Target: ArsA HSP20-like domain-containing protein, from Archaea.

Target sequence: MEEETTTPLAARPEDLHAEVAAEASHLEEVRQRHTFHLVTAGMLPESHLANIEPERRLAWMVDELHGRSDPDGLTLPMAGVAEAELTTEVVEAEQGSMLRIKIEQDGAPTLERNLPLAADAKDVQHHFVDGHLVVRW

Starting minibinder sequence: SPGPSYVYLKMMILSIFDALMDPKVKNLDELREAVNRAKVAVDDFAKRNGEDSEQSKELKAQVKSIEELLELKIAAQ

Modelled complex:
């Protein structure tokens, strides 16, 4: 039984190698997101998520909040959250720095979430600017 | 607008998801209550901000995902 190739016709060898390398990196991300979905659907044990890098999970969380992640920081839109409703604090843990976020809004319990930061994050700065939580390191 | 914002609800749902995925979290009754509160809060958000808005549709889909994960976790007992 022969396997079908998906490479574009007429591609030059060096272009094909670049396309394969880019596709391999994309496929790895797709596989990890698929693993995430399979675990959420109960089709794989939760231990399969333990091998996903914290930085990758941070990037996915930033994307879920429609934010921006850069090598030296992140920016999270906080639409509907006033500055007085938001409290942020850097917390040091064994695996690195985390940003603790508290949101206090009328009609809801206080929400607290720790965001794991990049492994090389140092001297973390955090500001609320123009309705955005801006974090830099 | 009164009531929790989109960002609050997104973060709440992500926190519930993390708890569902954590094998050390064993209290399924607490997880069920958290998922139920998220569903109620998202239904309320949709009433305040439009049932057909993109934010409401996204939040409802995410609540459905954590509801399904909870049911699978319960069934695996």
């Amino acid at each position: 039984m022969e396997e079908e190739t998906t490479t574009p016709l007429a591609a030059r060898p060096e272009d094909l190698h670049a396309e394969v390398a880019a596709e391999a990196s994309h496929l790895e991300e797709v596989r990890q997101r698929h693993t995430f979905h399979l675990v959420t659907a109960g089709m794989l044990p939760e231990s399969h998520l333990a091998n996903i890098e914290p930085e990758r999970r941070l990037a996915w969380m930033v994307d879920e909040l429609h934010g921006r992640s850069d090598p030296d920081g992140l920016t999270l839109p906080m639409a509907g959250v006033a500055e007085a409703e938001l409290t942020t604090e850097v917390v040091e843990a064994e695996q690195g720095s985390m940003l603790r976020i508290k949101i206090e809004q009328d009609g809801a319990p206080t929400l607290e979430r720790n965001l794991p930061l990049a492994a090389d994050a140092k001297d973390v700065q955090h500001h609320f600017v123009d309705g955005h939580l801006v974090v830099r390191w | 607008s009164p009531g929790p914002s989109y960002v609050y609800l997104k973060m709440m749902i992500l926190s519930i998801f993390d708890a569902l995925m954590d094998p050390k979290v064993k209290n399924l009754d607490e997880l069920r209550e958290a998922v139920n509160r998220a569903k109620v809060a998202v239904d309320d958000f949709a009433k305040r901000n439009g049932e057909d808005s993109e934010q409401s549709k996204e939040l409802k889909a995410q609540v459905k995902s954590i509801e399904e994960l909870l049911e699978l976790k319960i069934a695996a007992q």

Every structure and outcome here reflects a computed view of the interface, not a laboratory measurement.

## Design 1

Problem: Sort the binder mutation Y8->I into one of three bins: predicted stronger, weaker or unchanged.

Solution: Far weaker, as modelled, so the starting binder remains the incumbent, the best so far and the base for the next design. In helix 1, Y8 rests against target I103, A108 and L111 and hydrogen-bonds to the P109 backbone. Isoleucine yields no reliable pose, plausibly because it lacks tyrosine's reach and hydroxyl.

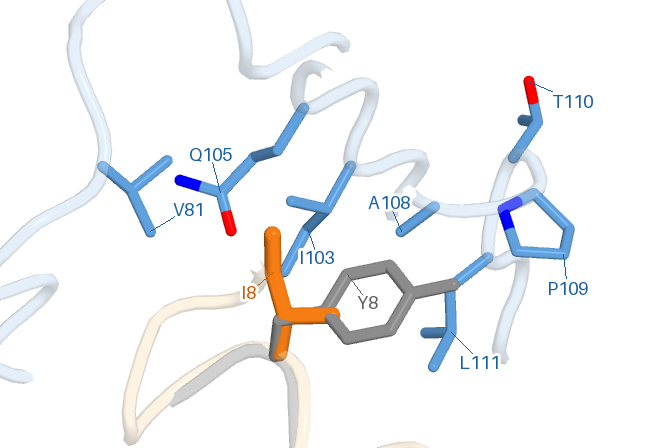
Y8->I, old side chain gray and new orange, with target I103, A108, P109 and L111 in blue. The close-ups each come from a single predicted structure, whose polar contacts are dashed; the description keeps to bonds found in a majority of the models.

## Design 2

Problem: True or false: L72->M strengthens predicted binding.

Solution: True, predicted binding improves, and M72 joins the incumbent. This helix 3 position moves its contact from target A41 to G42, while binder L14 loses a backbone hydrogen bond to target R113. Flexible methionine may fit this surface better.

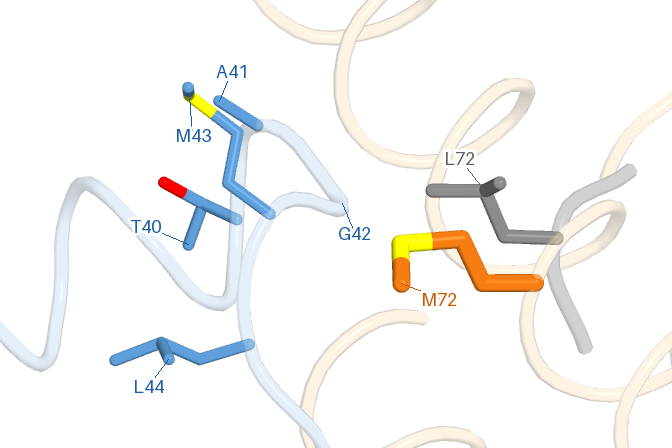
L72->M beside target A41 and G42.

## Design 3

Problem: Does Q55->Y + L69->Y weaken the modelled interaction?

Solution: No, it is predicted to be essentially unaffected, and neither helix 3 mutation is kept. Position 55 still grazes target A79. Where L69 brushes target V39, Y69 lies against V39, P45 and E46 and hydrogen-bonds to the E46 backbone. Why this brings no gain is unclear.

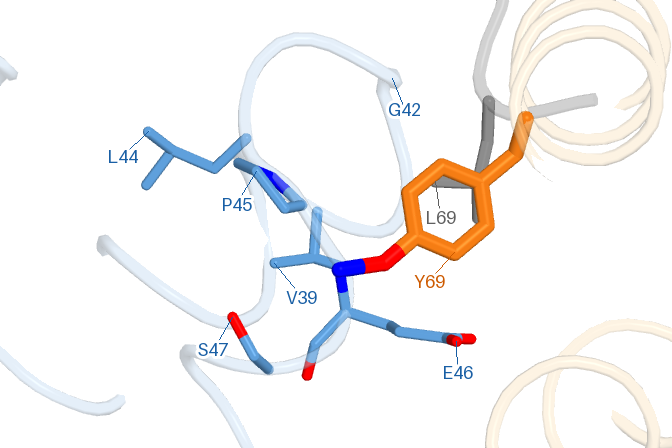
L69->Y beside target V39, P45 and E46.

## Design 4

Problem: By your best estimate, does D18->Y strengthen, weaken or preserve binding?

Solution: Weakens, by this estimate. Helix 1 trades a salt bridge with target R113 for contacts with H34 and H37. The binder shifts, loosening the packing of its V7 and M11, and these losses probably outweigh the gains.

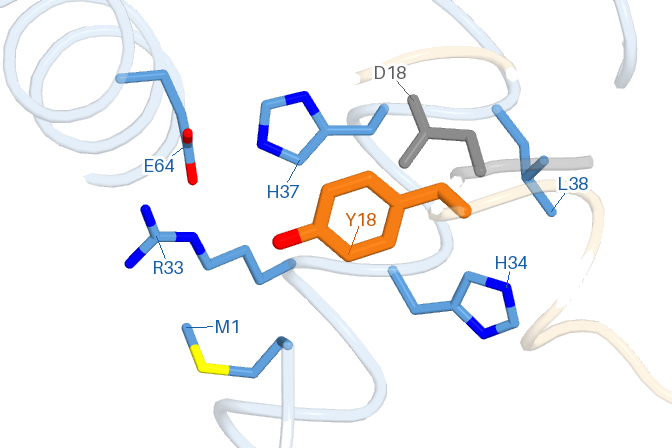
D18->Y beside target H34 and H37.

## Design 5

Problem: Which predicted bin fits M12->Q: stronger, weaker or unchanged?

Solution: Unchanged in the prediction, so M12 stays. This helix 1 methionine leans on target L111, which glutamine only skims, suggesting that the contact contributes little.

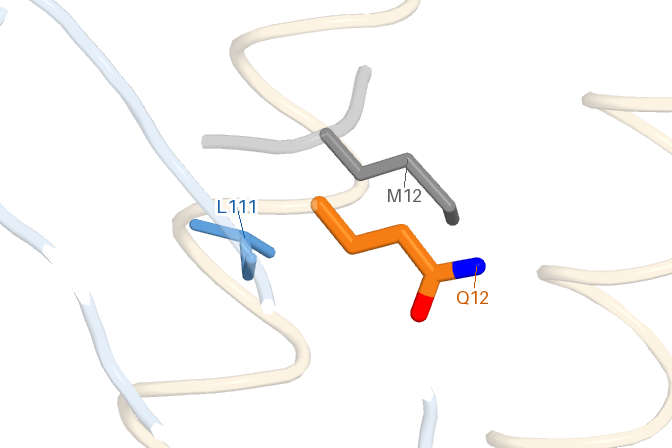
M12->Q beside target L111.

## Design 6

Problem: True or false: S15->N improves modelled binding.

Solution: True, modelled binding improves, and N15 is kept. The longer helix 1 side chain retains serine's hydrogen bond to target R113 and adds one to the E112 backbone, a likely source of the gain. Binder L14 also settles against target R113, while binder P4 leaves target A108.

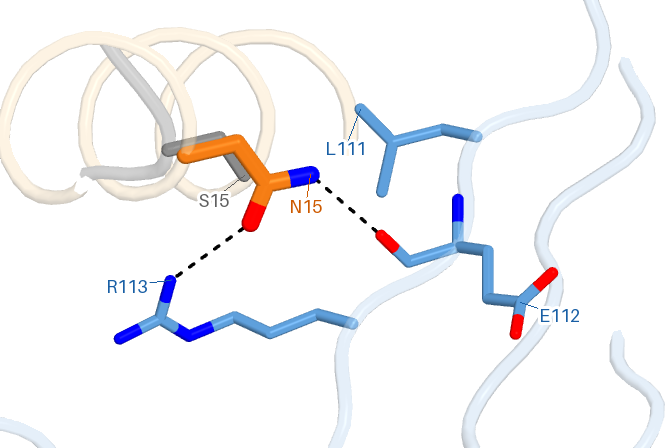
S15->N beside target E112 and R113.

## Design 7

Problem: Does N15->E weaken the predicted interaction?

Solution: Yes, the predicted loss is large. The hydrogen bonds to target E112 and R113 vanish, and the binder shifts, losing packing at its V7 and L14. Although its charge complements arginine, glutamate cannot donate a hydrogen bond as asparagine does, which may explain this.

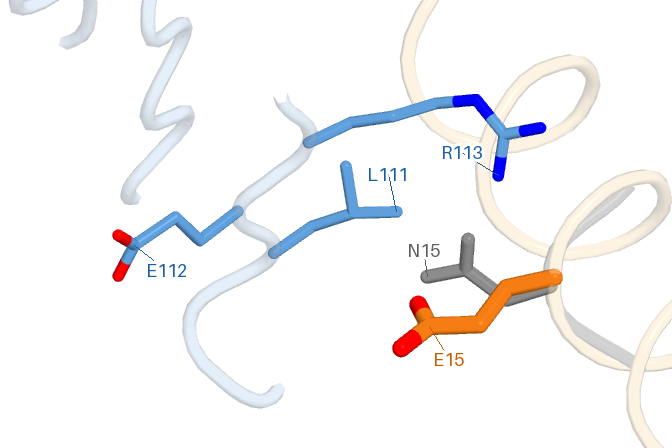
N15->E beside target E112 and R113.

## Design 8

Problem: Would you expect K10->L to strengthen, weaken or preserve binding?

Solution: It strengthens computed binding, and L10 enters the incumbent. This helix 1 position gives up a salt bridge and hydrogen bond with target E64 but stays against L65. Binder Q62 also loses its bond to target E64, while binder M11 reaches target I103. Nonpolar packing seems more valuable here than charge pairing.

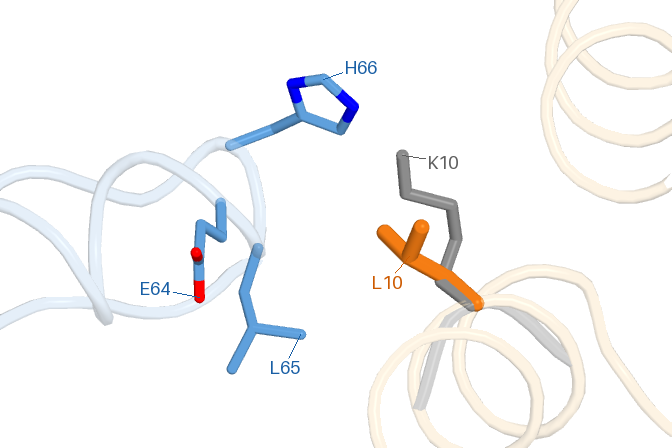
K10->L beside target E64 and L65.

## Design 9

Problem: Classify M11->Y as predicted stronger, weaker or unchanged.

Solution: A weaker binder is predicted. From helix 1, M11 nestles among target I101, I103, L111 and R113. Tyrosine keeps these neighbours and adds L65, but the pose moves, suggesting that a rigid ring fits less comfortably.

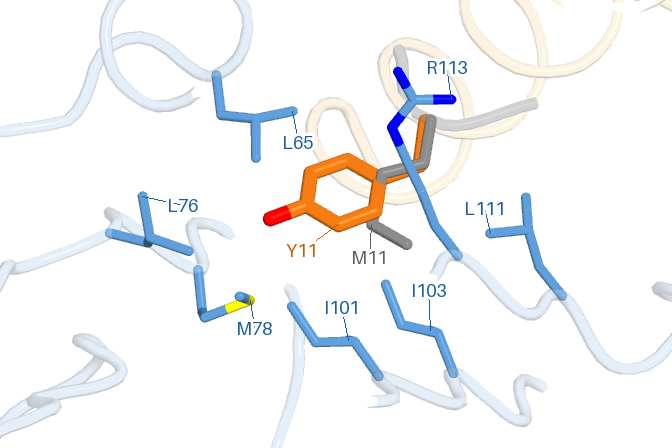
M11->Y among target L65, I101, I103 and L111.

## Design 10

Problem: True or false: N15->S strengthens computed binding.

Solution: False; computed binding gets far weaker. Serine still bonds to target R113 but misses the E112 backbone, and binder M12 and L14 lose packing as the pose shifts. That backbone bond may help hold helix 1 in place.

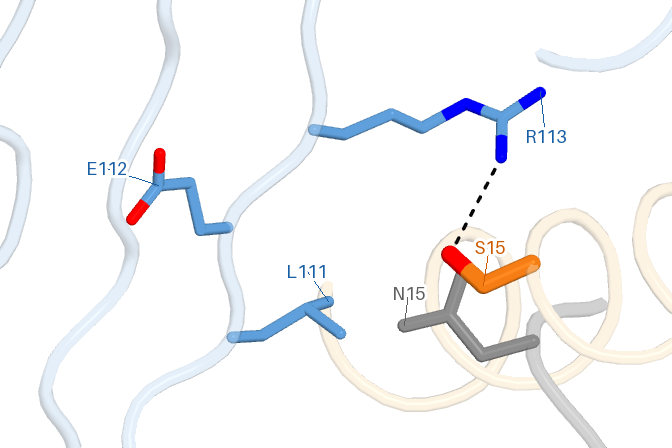
N15->S beside target E112 and R113.

## Design 11

Problem: Does Y6->F weaken the modelled interaction?

Solution: No, modelled binding is about the same, and Y6 stays. Removing this helix 1 hydroxyl ends a hydrogen bond and most contact with target H66, so both appear dispensable.

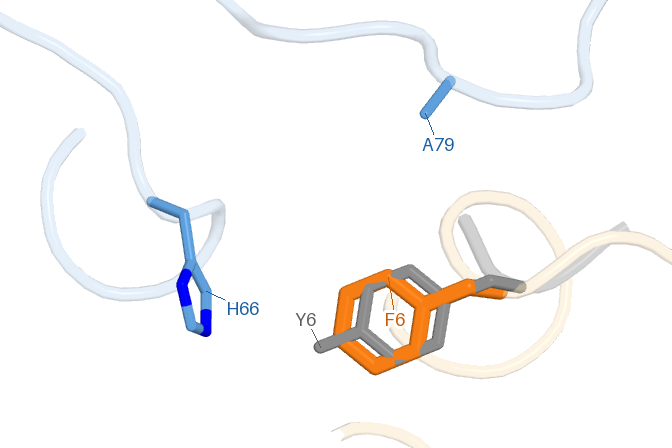
Y6->F beside target H66 and A79.

## Design 12

Problem: Estimate whether Y8->E + L14->Q strengthens, weakens or preserves binding.

Solution: Weakens greatly, by this estimate, leaving no dependable pose. Y8 covers the patch around target I103 and L111, while L14, also in helix 1, meets target E64, L65 and R113. Polar replacements are probably costly to bury, though their separate effects are unknown.

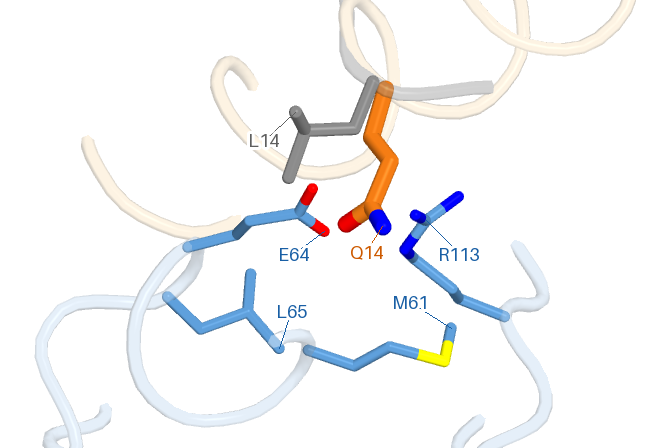
L14->Q beside target E64, L65 and R113.

## Design 13

Problem: Sort N15->Y by predicted binding: stronger, weaker or unchanged.

Solution: Far weaker in the prediction, with no trustworthy placement. Tyrosine is presumably too bulky to reproduce asparagine's hydrogen bonds to the target strand at E112 and R113.

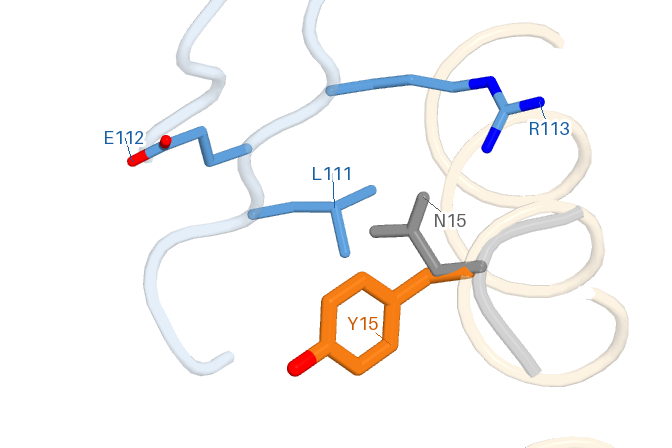
N15->Y beside target L111, E112 and R113.

## Design 14

Problem: True or false: M11->E strengthens predicted binding.

Solution: False; predicted binding falls sharply, and the pose becomes uncertain. Glutamate would put a charge where methionine meets target I101, I103 and L111, a penalty that nearby R113 apparently cannot offset.

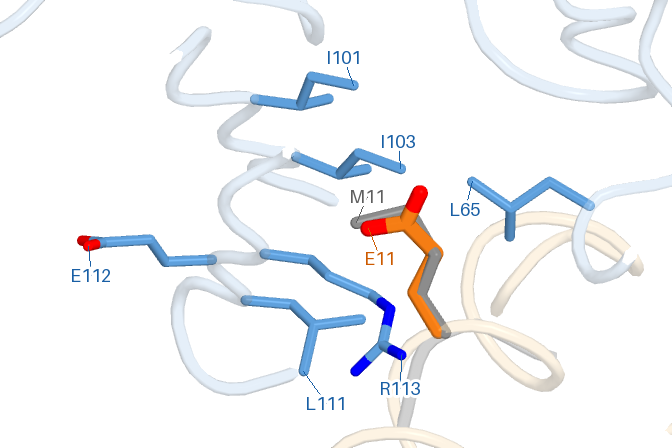
M11->E among target I101, I103, L111 and R113.

## Design 15

Problem: Does M21->G weaken the computed interaction?

Solution: No, computed binding is essentially unaffected, and M21 remains. Helix 1 exchanges side-chain contact with target A41 for a backbone hydrogen bond with T40. New packing by binder L69 and M72 may help compensate.

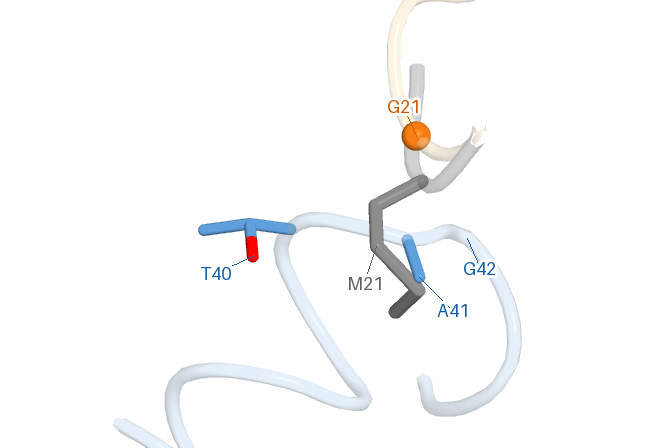
M21->G beside target T40 and A41.

## Design 16

Problem: What is your estimate for M12->L + D22->I: binding strengthened, weakened or preserved?

Solution: Weakened, by this estimate. Position 12 still meets target L111, and binder loop position 22 has no lasting target partner either way. The contacts neither explain the loss nor single out a mutation.

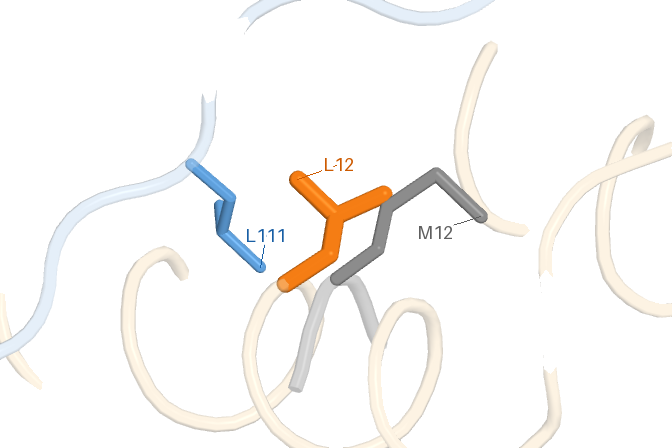
M12->L beside target L111.

## Design 17

Problem: Place P23->K in a predicted bin: stronger, weaker or unchanged.

Solution: No change is predicted, and the incumbent stands. This loop proline makes no steady contact, and lysine merely brushes target T40, G42 and E46, probably too loosely to matter.

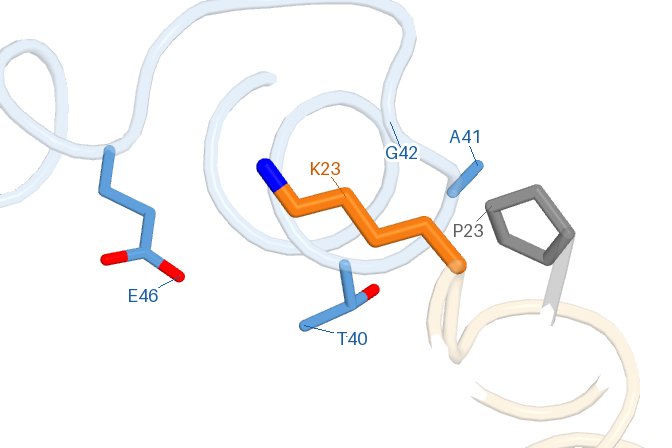
P23->K near target T40, G42 and E46.

## Design 18

Problem: True or false: V7->W strengthens modelled binding.

Solution: False; modelled binding gets much weaker. In helix 1, V7 fits against target M78, A79 and V81. Tryptophan reaches further, to target L65, I101, I103 and the P77 backbone, but the pose shifts and binder M11 and M12 lose contacts. The large ring likely pushes the helix out of position.

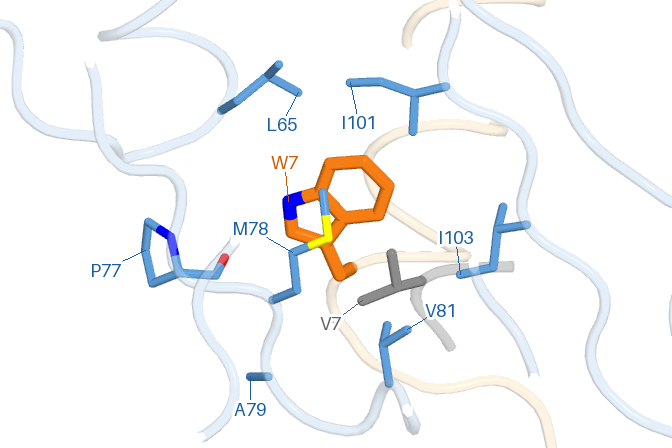
V7->W among target L65, P77, M78, V81 and I101.

## Design 19

Problem: Does Y6->H + M12->Q weaken the predicted interaction?

Solution: No, the predicted interaction tightens, and both mutations are kept. H6 only grazes target H66, losing tyrosine's hydrogen bond, while Q12 retains contact with target L111. The gain may come from a shifted pose, in which binder F17 meets target L44 and P45 and binder D18 hydrogen-bonds to target H48. M12->Q alone is neutral on an earlier incumbent and Y6->H is untested alone, so neither can take the credit.

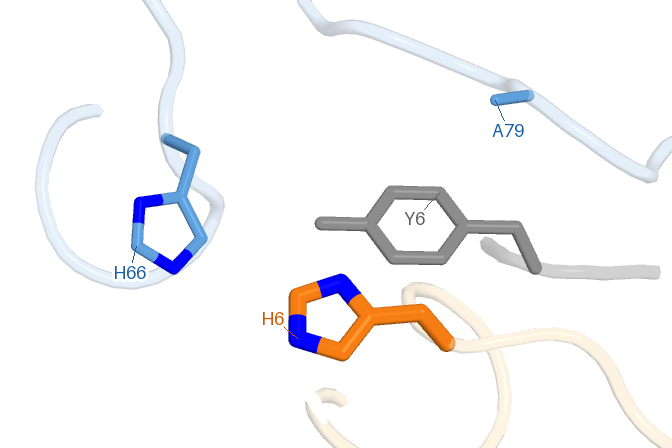
Y6->H beside target H66 and A79.

## What the predictions favor

Design 19 is the best overall. Carrying Y6->H + K10->L + M12->Q + S15->N + L72->M, it has a confidently modelled interface and far better predicted binding than the start.

Final sequence: SPGPSHVYLLMQILNIFDALMDPKVKNLDELREAVNRAKVAVDDFAKRNGEDSEQSKELKAQVKSIEELLEMKIAAQ

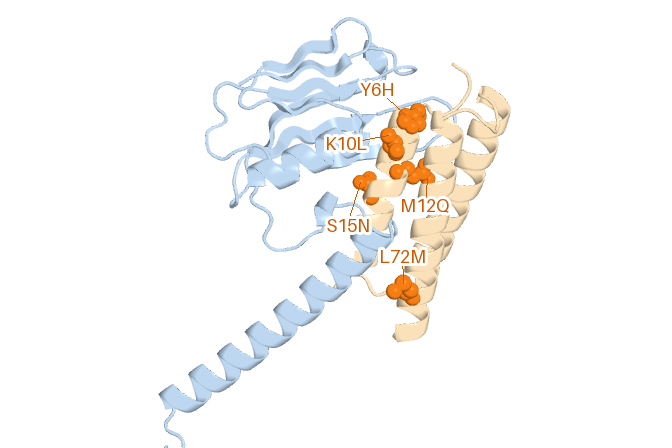
The final complex, target pale blue and binder pale orange, with mutated side chains as orange spheres.

The predictions favor an interface carried by binder helix 1: compact valine at 7, tyrosine at 8, leucine at 10 and flexible methionine at 11, covering target L65, M78, I101, I103 and L111. Binder L14 packs alongside, though it is never tested alone. Among the binder's polar positions, 15 favors asparagine, bonding to the target's E112 backbone and R113, and 18 favors aspartate, pairing with that same arginine. In helix 3, methionine is preferred to leucine at 72.

Binder positions 6, 12, 21, 23, 55 and 69 tolerate some change. The predictions disfavor large rings at 7, 11, 15 and 18, glutamate at 11 or 15, serine at 15, and loss of the tyrosine at 8. Extra contacts appear to help little when they dislodge this core.